Designing a minibinder for a Dysgonomonas LOTUS domain protein

A phenylalanine on one of the target's helices sits at the heart of this site, with further hydrophobic side chains beside it and lysines and glutamates around the edge. The target is an OST-HTH/LOTUS domain-containing protein from Dysgonomonas, possibly just one domain of it, and the binder is a helical protein of 94 residues. Nothing here is measured: all structures and effects on binding are computed predictions.

Target sequence: MGSGDTHETILQKESHIFDEAFDFFEKECVTFSELGFVLKKIYPQYKPRRYGCKTLGAIYEKLDKYEIIQPEKKGASYFVRKK

Starting binder sequence: SSSARRRRIRRILRQIFREINRAEAEASAGEISPEEQREVILRLADRLARAFGFSEEVLRRMEREVRRAPDGEEANVLFDLAFQYLDQQEEAAQ

The two are predicted to dock like this:
């Protein structure tokens, strides 16, 4: 990975892995645990910090085509769906 | 090779997620009971553990927590635990 690349540039080049992870599930709403499992198993170099993010959720927030649903219930899993 | 390994992992995960989605659709349509859906998820926990090398202790915990999960939450519980154990494995390897 080049030291001159920005986090946004890296995300643009690699955004397909997040699309592929979402599409693995073939359903409208996917939790971050499901996405994280697929990403870690398929793309072992994947880490949120690679994209300037602390969490997987922050990555999906930067991708315009996805929305994050925050559950009202404490402790419930956040999930992602396409806008 | 790592390319062959990634293709195998992809195939296994697609099979598992397709079976989860089918069970959810069938339960929503009333074609299977919530108990039948739960049993599908329990069988997939075993398949996941065998495919990715989770210990018998981890598998038993997965099964216990899936049995305790509210109807319709079984897959979420399964992958929450699977994700936690992947993180633990990564920390131990570093």
């Amino acid at each position: 990975m080049g030291s001159g690349d920005t986090h946004e540039t890296i995300l643009q080049k690699e955004s397909h892995i997040f699309d592929e992870a979402f599409d693995f599930f073939e359903k409208e709403c996917v939790t971050f645990s499901e996405l994280g499992f697929v990403l870690k198993k398929i793309y072992p170099q994947y880490k949120p910090r690679r994209y300037g993010c602390k969490t997987l959720g922050a990555i999906y927030e930067k991708l315009d085509k996805y929305e994050i649903i925050q559950p009202e219930k404490k402790g419930a899993s956040y999930f992602v769906r396409k806008k | 090779s790592s390319s062959a390994r990634r293709r195998r992992i992809r195939r296994i995960l697609r099979q598992i997620f397709r079976e989860i989605n089918r069970a959810e659709a069938e339960a929503s349509a009333g074609e299977i009971s919530p108990e039948e859906q739960r049993e599908v998820i329990l069988r997939l926990a075993d398949r996941l553990a065998r495919a990715f090398g989770f210990s018998e202790e981890v598998l038993r915990r997965m099964e216990r927590e899936v049995r305790r999960a509210p109807d319709g939450e079984e897959a979420n519980v399964l992958f929450d635990l699977a994700f936690q154990y992947l993180d633990q494995q990564e920390e131990a390897a570093q």

That central residue is the target's Phe37. At the start, the binder surrounds it with side chains from helices 1, 2 and 4 and a loop, while helix 1 also covers the target's Phe24, Phe25, Val38 and Ile42. Every mutation below is made in the binder, on the best design so far.

Is the binder predicted to bind better with Ala75 to Glu?

Result: No, worse. Ala75, in helix 4, has no lasting contact with the target, yet the variant cannot be placed with confidence. An added negative charge may be unwelcome here, but the contacts do not show why.

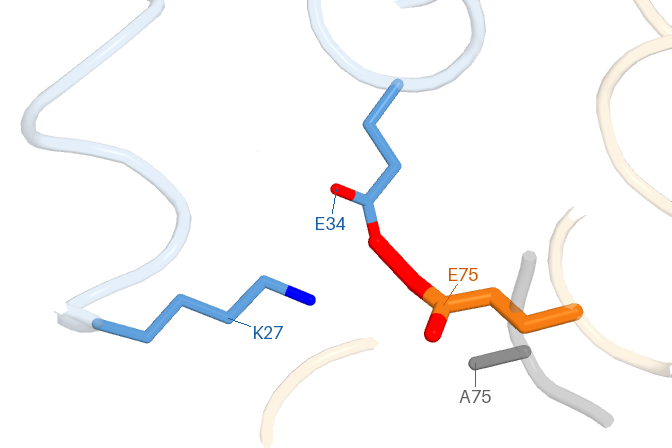
Ala75 to Glu is shown with the target's Lys27 and Glu34, with the old side chain gray, the new one orange and target residues blue, as in all close-ups. Only one of the repeated predictions is pictured each time, with dashes for its possible hydrogen bonds; a bond that most other predictions lack is treated as absent in the text.

Do Leu13 to Ile and Phe17 to Glu together make a better binder in the model?

Result: No, a worse one. In helix 1, Leu13 lies against the target's Phe24, Phe37, Val38 and Ile42, and Phe17 against Phe25 and Val38. With both changed, the binding position becomes uncertain. A charge on this oily surface is a plausible cause, though the two effects cannot be separated.

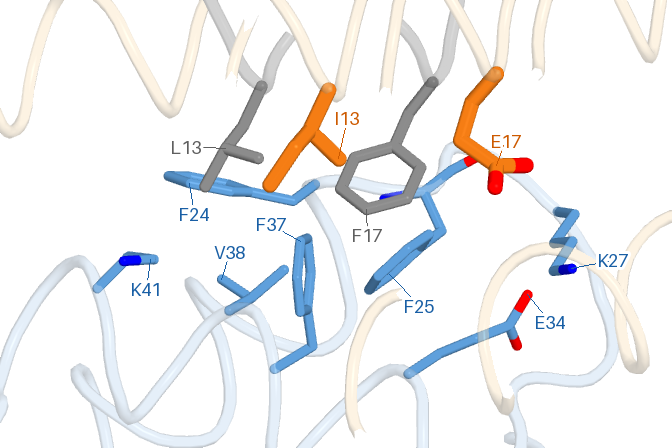
Leu13 to Ile and Phe17 to Glu are shown with target residues including Phe24, Phe25, Phe37 and Val38.

Would the Arg14 to Asn variant be preferred over the best design so far?

Result: No, it is predicted to bind less well. Arg14, in helix 1, rests on the target's Phe24, and the variant has no reliable placement. Asparagine may be too short to cover the ring, and it also favors helices less.

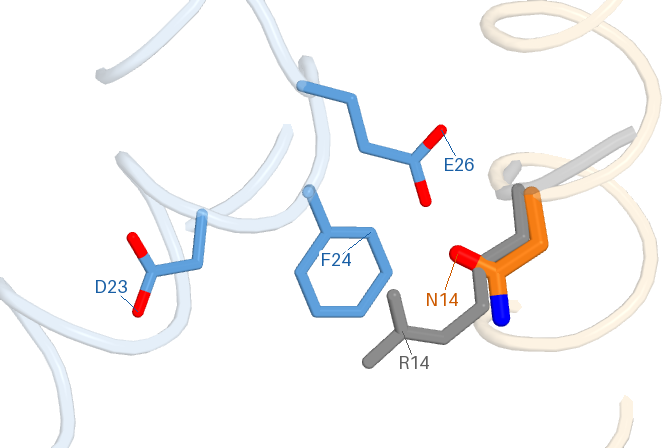
Arg14 to Asn, laid onto the earlier design's pose, is shown with the target's Asp23, Phe24 and Glu26.

Does the variant with Phe17 to Ile and Pro34 to Asp outperform the best design so far?

Result: Yes, its predicted binding is better, and both mutations are kept. Ile17 touches the target's Phe24 and Phe25, where Phe17 touched Phe25 and Val38. Binder position 34, in helix 2, stays off the target, while the binder's Glu73 gains a salt bridge to the target's Lys73. Isoleucine may fit the two rings better, but neither mutation can be credited alone.

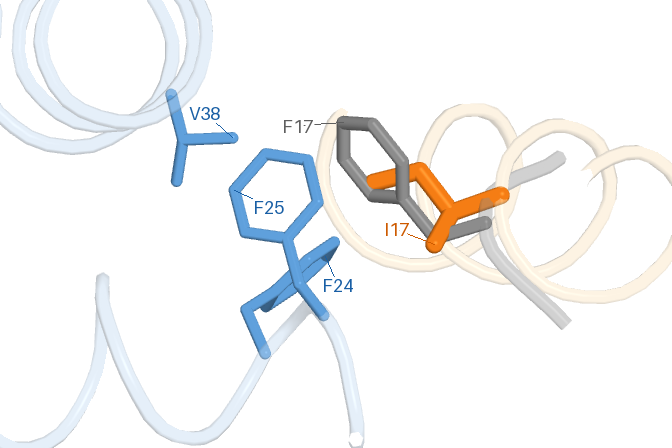
Phe17 to Ile is shown with the target's Phe24, Phe25 and Val38.

If Arg18 to Lys and Glu73 to Ala were the only differences, would predicted binding stay the same?

Result: Yes, about the same, and neither is kept. Arg18, in helix 1, forms a salt bridge with the target's Glu26, which lysine only grazes. Alanine in helix 4 gives up the bridge to the target's Lys73. Both pairings seem dispensable, perhaps because water competes for charges at the rim.

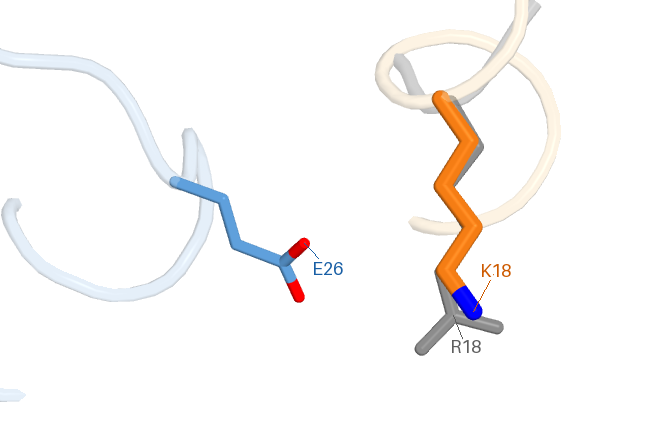
Arg18 to Lys is shown with the target's Glu26.

Is the binder expected to bind better with Ile17 to Glu?

Result: No, far worse. Isoleucine's contact with the target's Phe24 and Phe25 gives way to an uncertain binding position. This time the glutamate is the only change, suggesting that shielding a carboxylate from water against these rings is costly.

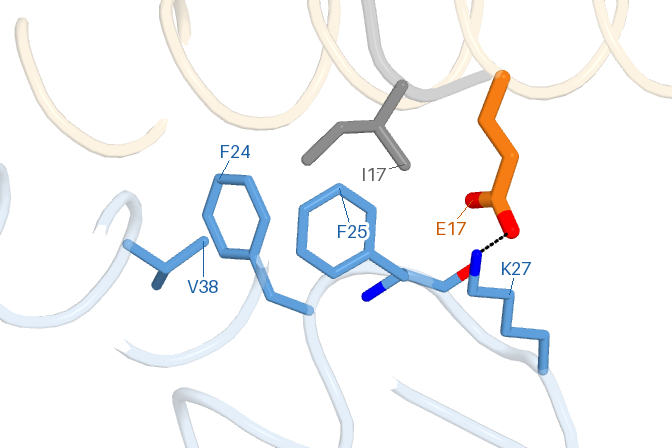
Ile17 to Glu is shown with the target's Phe24, Phe25, Lys27 and Val38.

Does Leu86 to Gln make this a better binder in the model?

Result: Yes, a far better one, and Gln86 is carried forward. Leu86, in helix 4, touches the target's Phe37, Lys40 and Lys41, and glutamine still meets Phe37 and Lys41. The binder's Arg5, previously close to the like charge of Lys41, now hydrogen-bonds to its backbone, and the binder's Arg6 reaches the target's Tyr43. A polar tip probably suits this border between a ring and lysines.

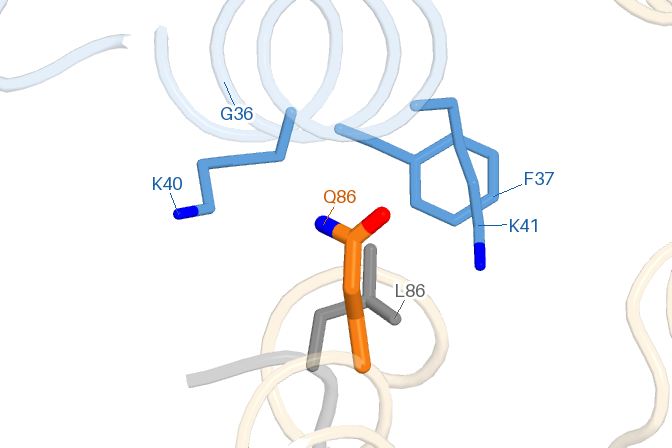
Leu86 to Gln is shown with the target's Gly36, Phe37, Lys40 and Lys41.

Would the Phe83 to Gln variant be preferred for engaging the target?

Result: No, the best design so far is predicted to bind far better. Phe83, in helix 4, covers the target's Ser33, Gly36 and Phe37. Glutamine leaves Ser33 and gains a hydrogen bond to Lys40, while the binder's Arg5 and Arg10 lose theirs to the target's Lys41 and Tyr43. A flat ring seems to suit the open surface over a glycine, and new polar contacts do not compensate.

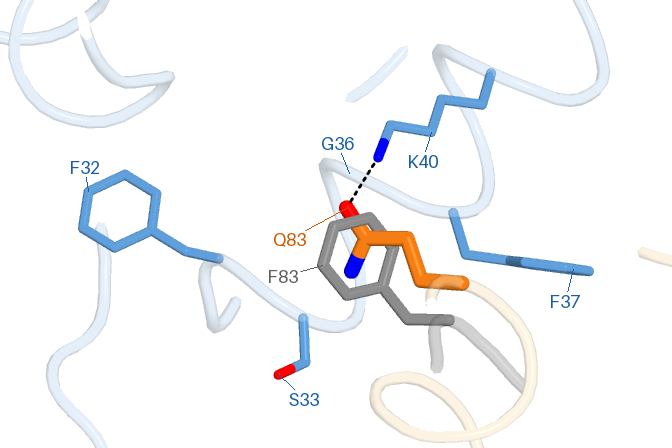
Phe83 to Gln is shown with the target's Phe32, Ser33, Gly36, Phe37 and Lys40.

Does the Phe79 to Leu variant outperform the best design so far?

Result: No, it is predicted to fall far short. Phe79, in helix 4, spans the target's Phe25, Glu34 and Phe37. Leucine no longer reaches Phe25, and the binder's Phe54 loses touch with Phe37. Being hydrophobic is apparently not enough here without the size to bridge both rings.

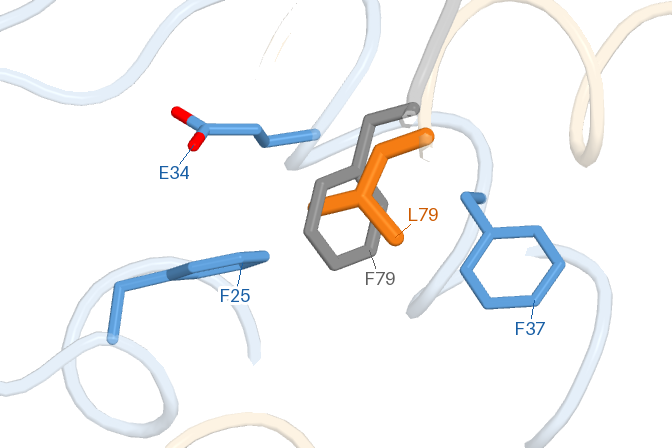
Phe79 to Leu is shown with the target's Phe25, Glu34 and Phe37.

If Arg10 to Trp were the only difference, would predicted binding stay the same?

Result: No, it would drop sharply. Arg10, in helix 1, lays its stem on the target's Phe24 and Ile42, forms a salt bridge with Glu20 and hydrogen-bonds to Tyr43. Tryptophan keeps the packing but loses both polar links, which probably accounts for much of the drop.

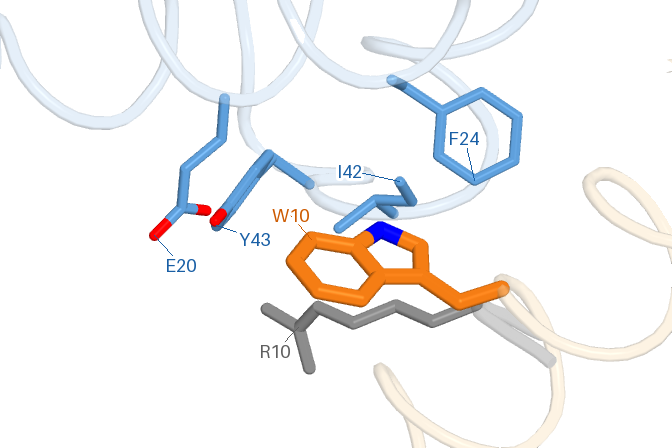
Arg10 to Trp is shown with the target's Glu20, Phe24, Ile42 and Tyr43.

Is the binder predicted to bind better with Glu90 to Lys?

Result: No, about the same, so Glu90 stays. Near the end of helix 4, it forms a salt bridge with the target's Lys40, whereas lysine makes no lasting contact. This outlying charge pair appears to add little.

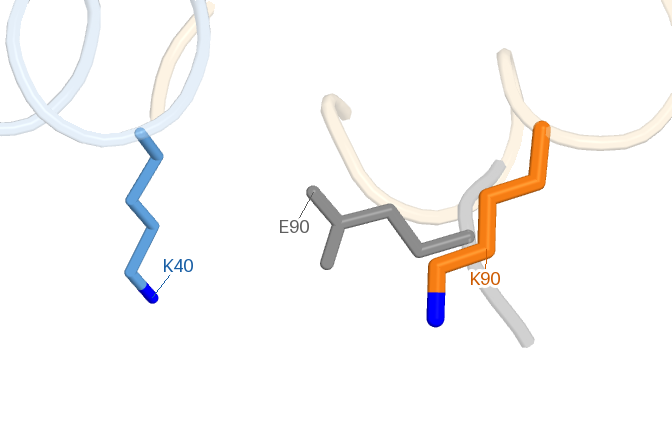
Glu90 to Lys is shown with the target's Lys40.

Does Ala82 to Val make this a better binder in the model?

Result: No, a worse one. Both side chains touch the target's Phe37 from helix 4, but with valine the binder's Phe52 gains contact with that ring and Phe54 loses it. The branched side chain may crowd a snug pocket.

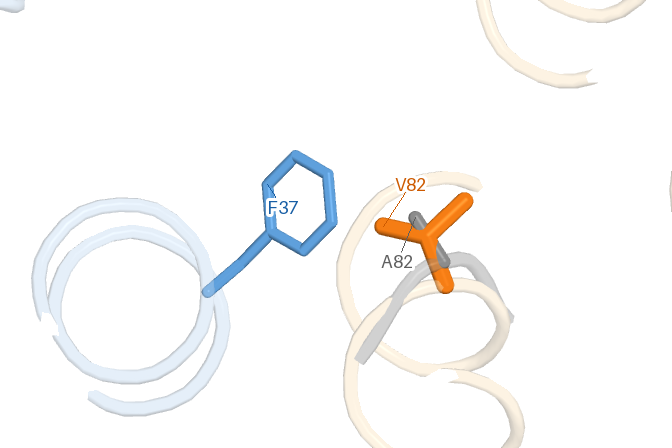
Ala82 to Val is shown with the target's Phe37.

Would the variant with Ile9 to Phe and Phe79 to Arg be preferred over the best design so far?

Result: No, it is predicted to bind far less well. Ile9, in helix 1, leans on the target's Lys41, and Phe79 bridges the target's Phe25 and Phe37. The variant has no dependable placement. Putting a charge between those rings is a likely problem, but the bulkier residue 9 may contribute.

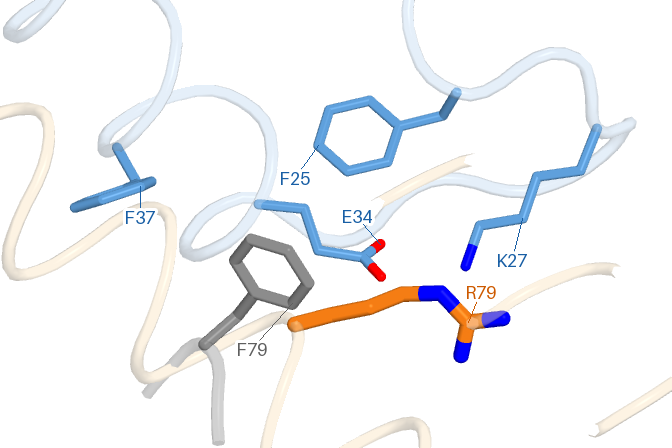
Phe79 to Arg, laid onto the earlier design's pose, is shown with the target's Phe25, Lys27, Glu34 and Phe37.

Does the Arg18 to Gln variant outperform the best design so far?

Result: No, they are predicted to perform alike, and Arg18 stays. Glutamine gives up the salt bridge and only brushes the target's Glu26. As with lysine earlier, this suggests the pairing is optional.

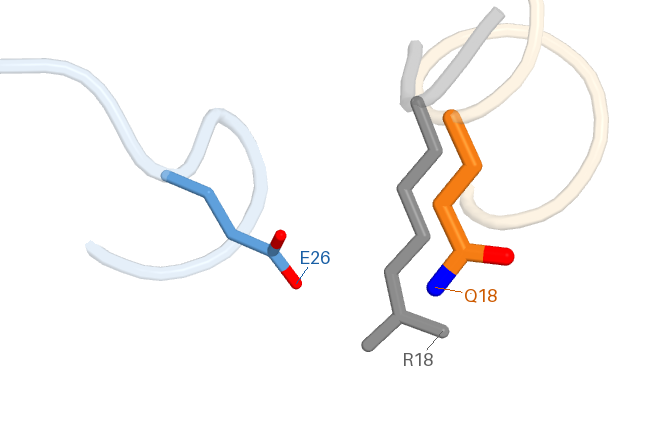
Arg18 to Gln is shown with the target's Glu26.

If Phe52 to Tyr were the only difference, would predicted binding stay the same?

Result: No, it would fall a long way. Phe52, in helix 2, rests against the target's Lys41, and with tyrosine the model finds no convincing arrangement. The added hydroxyl may lack room or a hydrogen-bond partner.

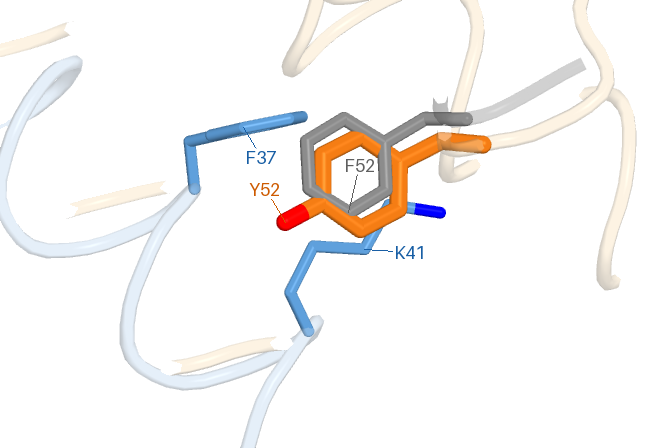
Phe52 to Tyr is shown with the target's Phe37 and Lys41.

Is the binder expected to bind better with Arg6 to Ala and Ala82 to Gly?

Result: No, far worse. Arg6, in helix 1, touches the target's Ile42 and Tyr43 and hydrogen-bonds to the Ile42 backbone, all of which alanine loses. Gly82 hardly reaches the target's Phe37 and may loosen helix 4. Either loss could be responsible.

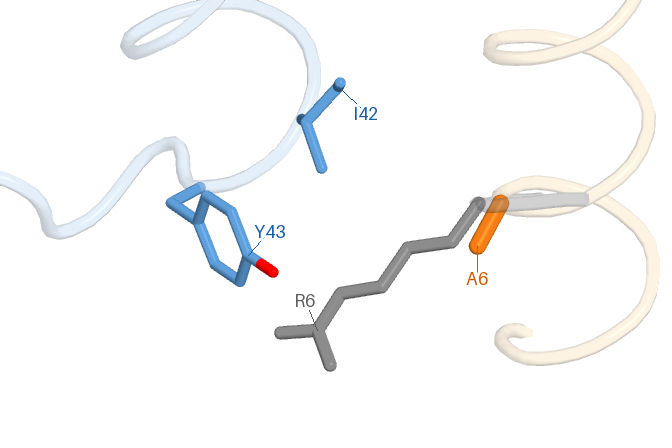
Arg6 to Ala is shown with the target's Ile42 and Tyr43.

Do Arg10 to His and Leu13 to Tyr together make a better binder in the model?

Result: No, a far worse one, with no trustworthy binding position. Histidine probably cannot match arginine's reach to the target's Glu20 and Tyr43, and tyrosine may overfill leucine's place among Phe24, Phe37, Val38 and Ile42. Their shares are unknown.

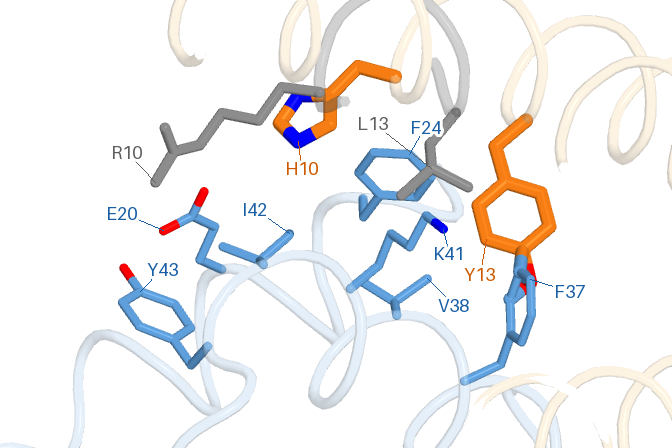
Arg10 to His and Leu13 to Tyr are shown with target residues including Glu20, Phe24, Phe37 and Tyr43.

Would the Phe79 to Trp variant be preferred over the best design so far?

Result: Yes, it is predicted to bind better, and Trp79 is kept. Tryptophan meets the same target residues, Phe25, Glu34 and Phe37, while the binder's Phe52 regains Phe37 and its Glu73 pairs again with the target's Lys73. The broader ring probably fills this space more completely, consistent with the loss seen for leucine.

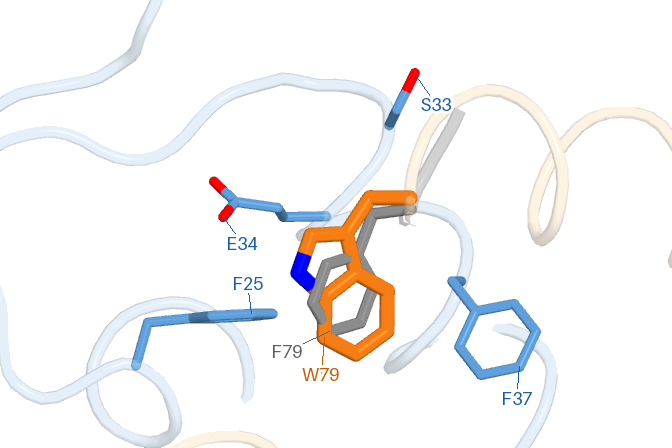
Phe79 to Trp is shown with the target's Phe25, Ser33, Glu34 and Phe37.

The best design overall carries Phe17 to Ile, Pro34 to Asp, Phe79 to Trp and Leu86 to Gln. It is predicted to bind far better than the start, with a confidently modelled interface in which Gln86 also hydrogen-bonds to the target's Lys41.

Final binder sequence: SSSARRRRIRRILRQIIREINRAEAEASAGEISDEEQREVILRLADRLARAFGFSEEVLRRMEREVRRAPDGEEANVLWDLAFQYQDQQEEAAQ

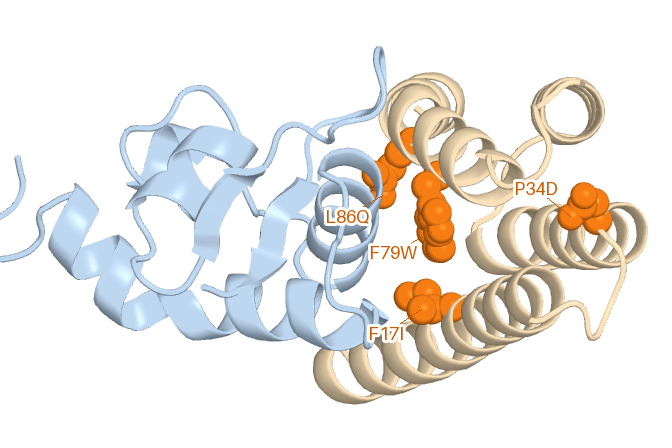
The final complex is shown with the target pale blue, the binder pale orange and the side chains that differ from the start as orange spheres.

The predictions favor close hydrophobic cover of the target's Phe24, Phe25 and Phe37. In the binder, that means leucine at 13, a nonpolar residue such as isoleucine at 17, a large aromatic at 79, phenylalanine at 52 and 83, and a small alanine at 82. Toward the edge, they favor glutamine at 86 beside the target's lysines, arginine at 10 to reach Glu20 and Tyr43, and arginine at 14 over Phe24. The salt bridges from binder positions 18, 73 and 90 appear to matter little. The changes to avoid are glutamate at 17 or 75, a smaller side chain at 79, extra bulk at 52 or 82, and trading the ring at 83 for a hydrogen bond.